# Minibinder design against the thioesterase THEM4

The target was acyl-coenzyme A thioesterase THEM4 from Agarivorans.

Target sequence: MNKLQPANHQHCIACGDPQLNTYSMGVTFSLNQLKEAWATVKLGDRYQGYSGVLHGGVISTLLDDAMVNRLFFEGVEAMTAELKVRFVRPIPVSQTLRLSAQLVGERRGIYSLTASLCVDQLIYAKAQAKFIASGPR

Starting binder sequence: MRNVEISLRDARELMREAGLTGPKARVEARDAIEEVFDEIEENGEDLTQAEFLERVRAAFRRAANQ

The two are predicted to dock like this:
Amino acid sequence: MNKLQPANHQHCIACGDPQLNTYSMGVTFSLNQLKEAWATVKLGDRYQGYSGVLHGGVISTLLDDAMVNRLFFEGVEAMTAELKVRFVRPIPVSQTLRLSAQLVGERRGIYSLTASLCVDQLIYAKAQAKFIASGPR
Amino acid sequence: MRNVEISLRDARELMREAGLTGPKARVEARDAIEEVFDEIEENGEDLTQAEFLERVRAAFRRAANQ
């Protein structure tokens, strides 16, 4: 497949096609001039952990997927090897979330990335991750 | 303004339209997008989103014809 986004990622819970996975959050990423992958998303009560607060696992999913999408713009398919998330502030549901991810570096097929989740330009969560590039599957 | 961007969907559609295919298409598309961003930055250009996508379309067509 010659697409930047791999065909086997079309069912992703975060950025998959909602017509293929009705549970997808439908997040769509773009690459900007700062070479960040970024997206916005608004998630209601169905994604809460504690009442009115976005589940930490959902936050982690969004941050991981932002970094995965940044790698798609590099032409890289990779699997998450390590994910570290810092939860800075509780995130109320139904807020417009801004996700961004940056490529930090690569060595021998191991990619290091960072990502952040912002509300109104303030960081509410951030992540660091290492990804291992996949060979042909 | 420097608020131009390209989604994966736009990149896929522009690659298809340009006939940018084959085993090197992902790398060629990545390099073409970076070239357009670099040109805009170097020349201090202030493109609209539509103008930016036309630059990417042209870059993909050049890559496909090599």

All structures and binding outcomes here are computational predictions, and none came from an experiment.

## Helix 1

Trial 1 made the swap R9->N in the binder's first helix, where the arginine had no stable contact with the target. Predicted binding strength was higher for the variant than for the starting design, and it became the incumbent, the design on which further swaps were made. The asparagine formed no lasting contact either. Elsewhere, binder M15 came to rest against target K3, while binder R26 stopped packing on that lysine. The contacts do not explain the gain, though removing a positive charge from a helix that lay near K3 may have helped.

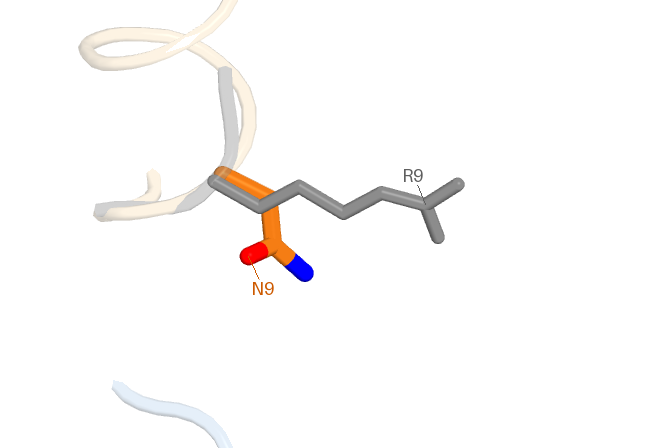
R9->N is shown with the old side chain in gray and the new one in orange; target residues, blue in these close-ups, are too distant to appear here. Throughout, dashed lines are the polar contacts of just the one model drawn; only those that persist from model to model count as bonds in the text.

Trial 2 tested E13->R one turn further along, at a glutamate that also lacked a steady partner on the target. Relative to the incumbent, the swap was predicted to strongly disfavor complex formation. The new arginine stayed clear of the target, but binder R12 now sat close to the like charge of target K3, and binder R26 packed against target E77. The glutamate had plausibly offset the positive charge of neighboring R12, so reversing it made this helix a poorer match for the lysine.

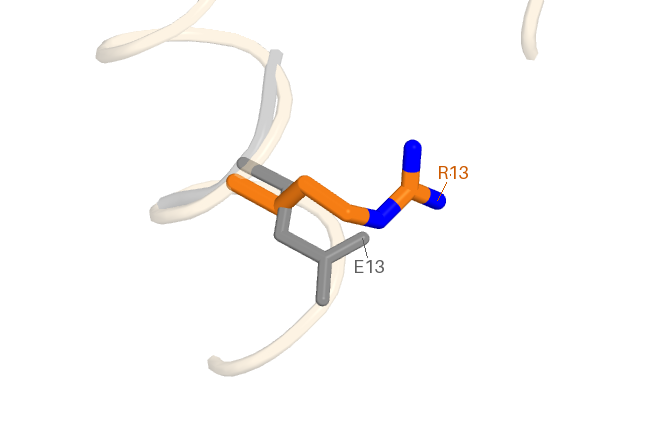
E13->R is shown with no target residue near enough to be drawn.

## The N-terminal segment and its junction with helix 1

Trial 3 introduced E5->K in the binder's short strand. The glutamate had lain against target S30, N32 and W38 and formed a hydrogen bond with W38. With this swap, the binder's computed affinity fell sharply. The lysine still packed against S30 and W38, but the hydrogen bond and the N32 contact were gone. A carboxylate can accept a hydrogen bond from a tryptophan's ring NH and a lysine side chain cannot, which probably accounted for much of the loss.

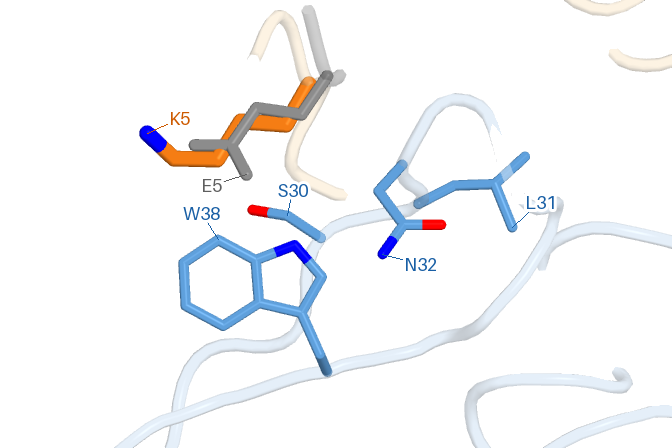
E5->K is shown with target S30, L31, N32 and W38.

Trial 4 made N3->I in the binder's N-terminal loop, where the asparagine had only grazed target Q33. Against the target, the isoleucine form was predicted to perform worse than the incumbent. It did make more contact, packing on target N32 and Q33, while binder V4 gained a backbone hydrogen bond with Q33 and binder F37 reached target K35. These additions do not account for the decline. One possibility is that a greasy side chain was a poor partner for exposed polar amides.

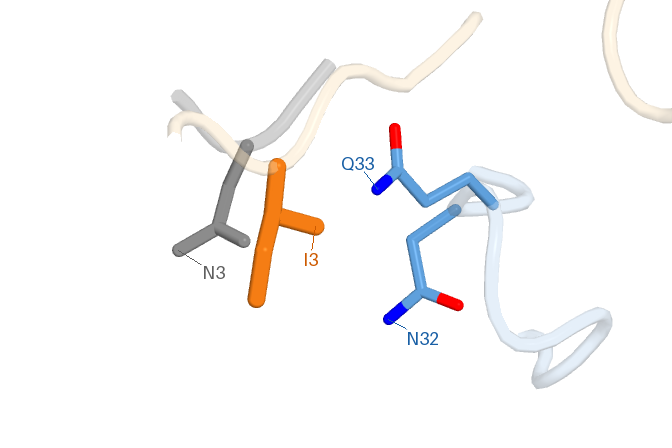
N3->I is shown with target N32 and Q33.

Trial 5 placed L8->Y at the start of helix 1. The leucine had nestled against target L4, F72 and F73, and its backbone was hydrogen-bonded to that of target F29. Modelled binding strength for the variant was far lower than for the incumbent. The binder could not be placed on the target with any confidence, so there were no reliable new contacts to read. Tyrosine is bulkier than leucine and ends in a hydroxyl, and it may have been too large or too polar for this hydrophobic patch.

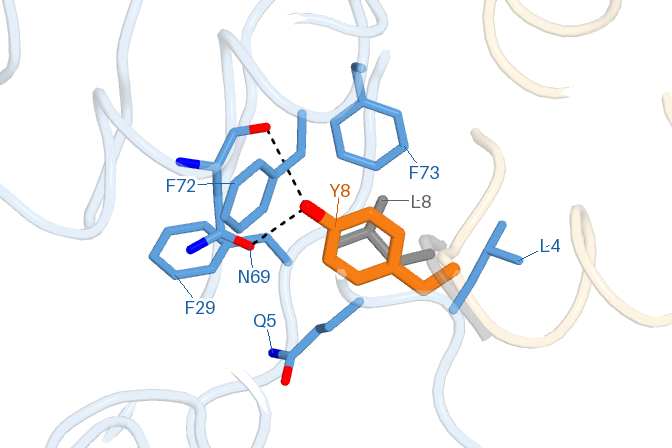
L8->Y is shown with target L4, Q5, F29, N69, F72 and F73.

Trial 6 tried S7->N at the adjacent strand position, where the serine had rested on target S30. Compared with the incumbent, the swap was expected to disfavor complex formation. The asparagine touched both T28 and S30 on the target, but binder L8 lost its backbone hydrogen bond with target F29, and binder M15 came away from target K3. The larger side chain may have nudged the end of the strand out of position, at a cost that the extra contact did not repay.

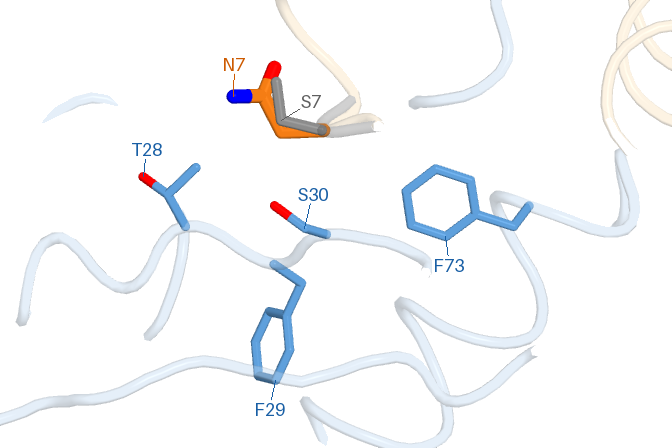
S7->N is shown with target T28, F29, S30 and F73.

Trial 7 made L8->Q, again replacing the leucine that packed on target L4, F72 and F73 and paired through its backbone with target F29. Predicted affinity dropped steeply. The glutamine kept the backbone bond and the contact with F73 but no longer packed on L4 or F72, and binder A11 now met target L4. Glutamine is close to leucine in size, so bulk alone was an unlikely explanation. Together with the tyrosine result, this suggested that the patch needed a nonpolar side chain of leucine's shape.

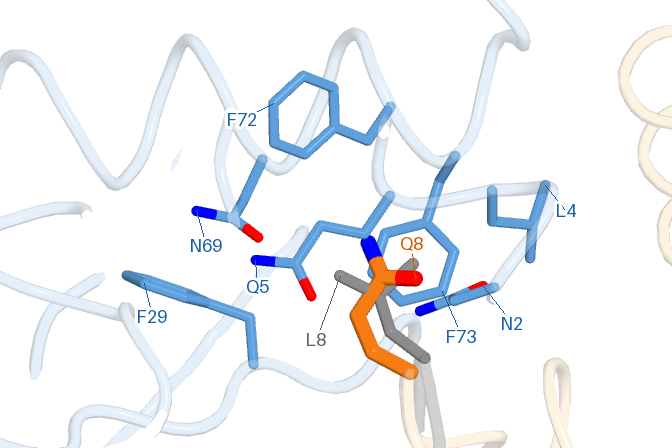
L8->Q is shown with target N2, L4, Q5, F29, N69, F72 and F73.

Trial 8 tested V4->N just ahead of the binder's strand, where the valine had leaned on target Q33. In the model, the asparagine form performed worse against the target than the incumbent did. It still packed on Q33 and added a hydrogen bond to it through the backbone, so the contacts offer no clear cause. Valine favors an extended backbone much more than asparagine does, and it may have helped to hold the entry to the strand in shape.

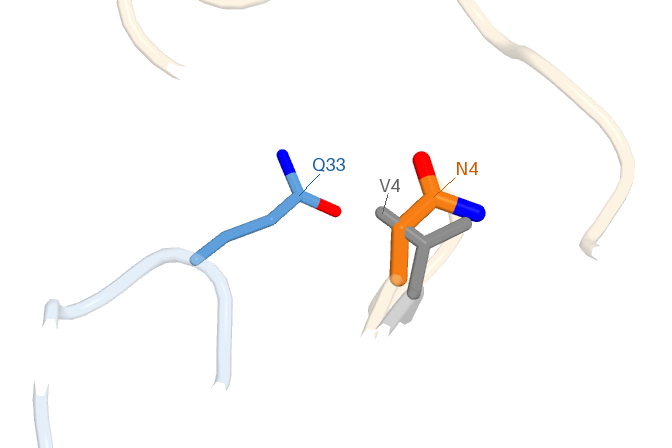
V4->N is shown with target Q33.

## Helix 2 and the loop before it

Trial 9 made E34->Y in the binder's second helix, where the glutamate had sat close to another negative charge, target E74. Computed binding strength was higher for the variant than for the incumbent, and this design, carrying R9->N/E34->Y, took its place. The tyrosine packed against target K35 and E74 and formed hydrogen bonds with target R70 and E74. The swap probably helped both by removing a repulsion and by supplying new interactions. A tyrosine ring can lie along the aliphatic stems of charged side chains, while its hydroxyl can both donate and accept hydrogen bonds.

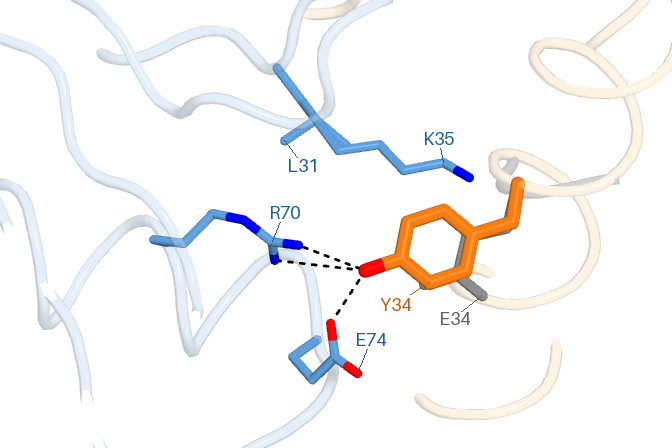
E34->Y is shown with target L31, K35, R70 and E74.

Trial 10 introduced P23->K in the loop leading into helix 2, where the proline had no persistent contact with the target. The swap was predicted to leave complex formation essentially unaffected, and the incumbent was kept. The lysine merely brushed target N2. This position appeared to lie at the rim of the interface, where a long, flexible side chain could remain mostly in solvent.

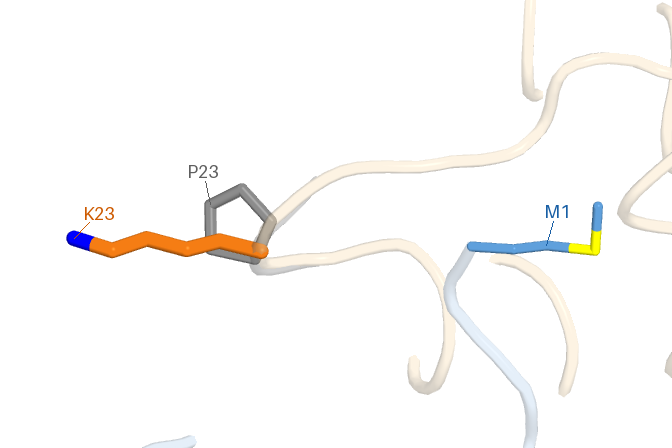
P23->K is shown with target M1.

Trial 11 tried R26->L in helix 2. The arginine had packed against target M1, L4 and P6, hydrogen-bonded to the backbone of target K3 and formed a salt bridge with target E77. With leucine in its place, the binder's expected affinity fell a long way. The leucine made only glancing contact with target G75, and binder M15 lost its contact with target K3. Arginine's reach and charged tip seemed to tie the target's N-terminal loop to E77, which a shorter, nonpolar side chain could not do.

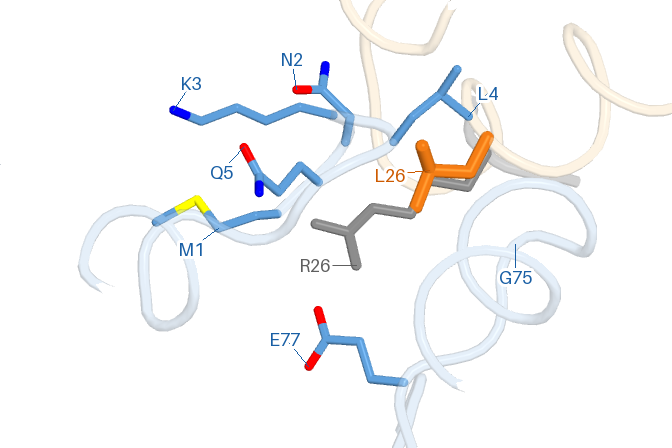
R26->L is shown with target M1, N2, K3, L4, Q5, G75 and E77.

Trial 12 made F37->L further along helix 2, where the phenylalanine had covered target L31, N32 and Q33. The leucine form was predicted to perform about on a par with the incumbent and was not carried forward. It packed on target Q33 and K35, giving up L31 and N32, while binder V4 gained a backbone hydrogen bond with Q33. The gains and losses may have roughly cancelled, suggesting that this site could accept a hydrophobic side chain without an aromatic ring.

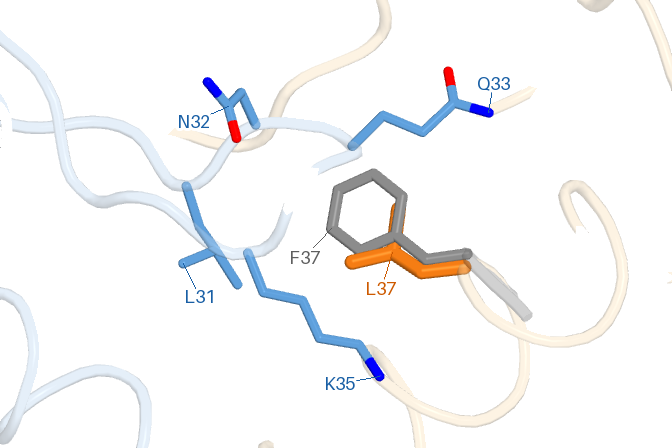
F37->L is shown with target L31, N32, Q33 and K35.

## The N-terminal loop and strand

Trial 13 tested R2->I near the tip of the binder chain, where the arginine had been in only faint contact with target Q33. Modelled binding strength was lower for the variant than for the incumbent. The isoleucine touched Q33 just as lightly, so the contacts leave the result unexplained. As at binder position 3, a hydrophobic side chain may have been ill suited to an exposed, polar setting.

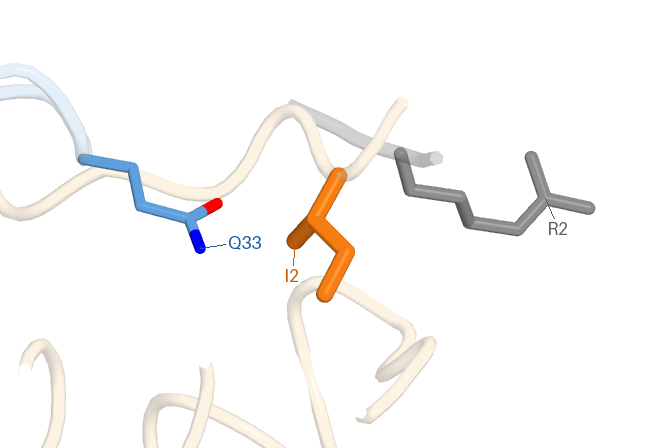
R2->I is shown with target Q33.

Trial 14 placed E5->P in the strand, replacing the glutamate that lay against target S30 and W38 and hydrogen-bonded to W38. Relative to the incumbent, the swap was predicted to weigh heavily against complex formation. The proline kept only its packing on W38. Like the lysine tried here, it lacked the hydrogen bond to the tryptophan, which pointed to that bond as a likely common cause. Proline also restricts the backbone and is often a poor fit in strands.

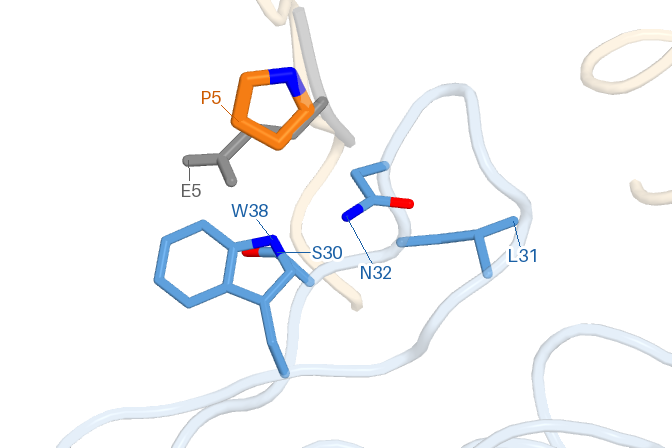
E5->P is shown with target S30, L31, N32 and W38.

## Helix 2 near target L4 and E74

Trial 15 made A29->L, at an alanine that had only just reached target L4. The binder's computed affinity declined sharply. Although larger, the leucine found no steady contact with the target. Binder R12 stopped packing on target K3, and binder Y34 stopped packing on target E74. Losses at such separate sites suggested that the extra bulk had shifted the helices or changed how the binder sat on the target.

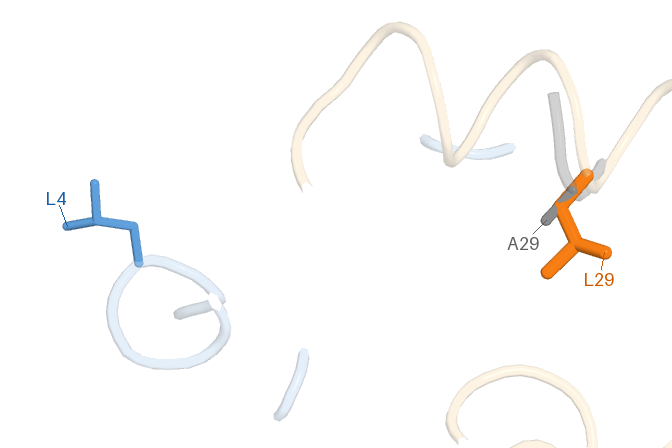
A29->L is shown with target L4.

Trial 16 introduced R30->E. The arginine had packed against target E74 and donated a hydrogen bond to its backbone. Against the target, the glutamate form was predicted to perform far worse than the incumbent. No dependable arrangement of the complex emerged, so new contacts could not be assigned. A glutamate side chain would not normally donate that hydrogen bond, and it would bring a negative charge next to E74. This reading agreed with the predicted benefit of replacing the glutamate at binder position 34.

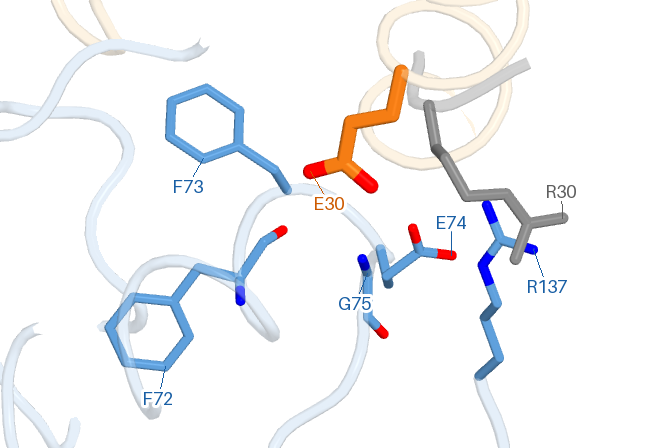
R30->E is shown with target F72, F73, E74, G75 and R137.

## The interface as a whole

The best design overall was the one from trial 9, carrying R9->N/E34->Y. It was predicted to bind far better than the starting design, and its interface was modelled with confidence.

Final binder sequence: MRNVEISLNDARELMREAGLTGPKARVEARDAIYEVFDEIEENGEDLTQAEFLERVRAAFRRAANQ

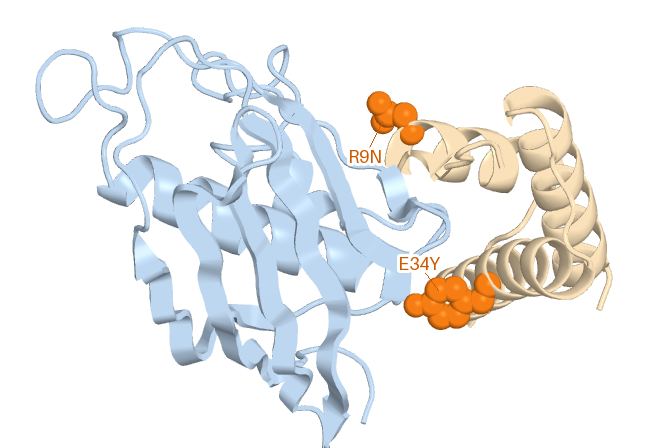
The final complex is shown with the target in pale blue, the binder in pale orange and the side chains that differ from the start as orange spheres.

The predictions favored a binder that ran a short strand along target residues F29 to L31, with backbone hydrogen bonds from binder I6 to target L31 and from binder L8 to target F29. Binder position 5 was best served by a hydrogen-bond acceptor, glutamate, facing target W38. Position 8 called for a nonpolar, leucine-sized side chain against target L4, F72 and F73. Around these, the models preferred valine at 4, serine at 7 and the original polar residues at 2 and 3.

On helix 2, the predictions favored arginine at 26 to reach target E77 and the target's N-terminal loop, and arginine at 30 to engage target E74. They also favored a small residue at 29 and tyrosine at 34, against target K35, R70 and E74. Position 37 accepted phenylalanine or leucine, and loop position 23 accepted proline or lysine. Binder D38 formed a salt bridge with target K35, and binder R12 and M15 packed on target K3, but those positions were not varied.

The predictions argued against acidic side chains near target E74, arginine at binder positions 9 and 13, polar or oversized residues at 8, lysine or proline at 5, and added bulk at 7 or 29. Extra contacts alone were a poor guide, since several swaps that added them were still predicted to weaken binding.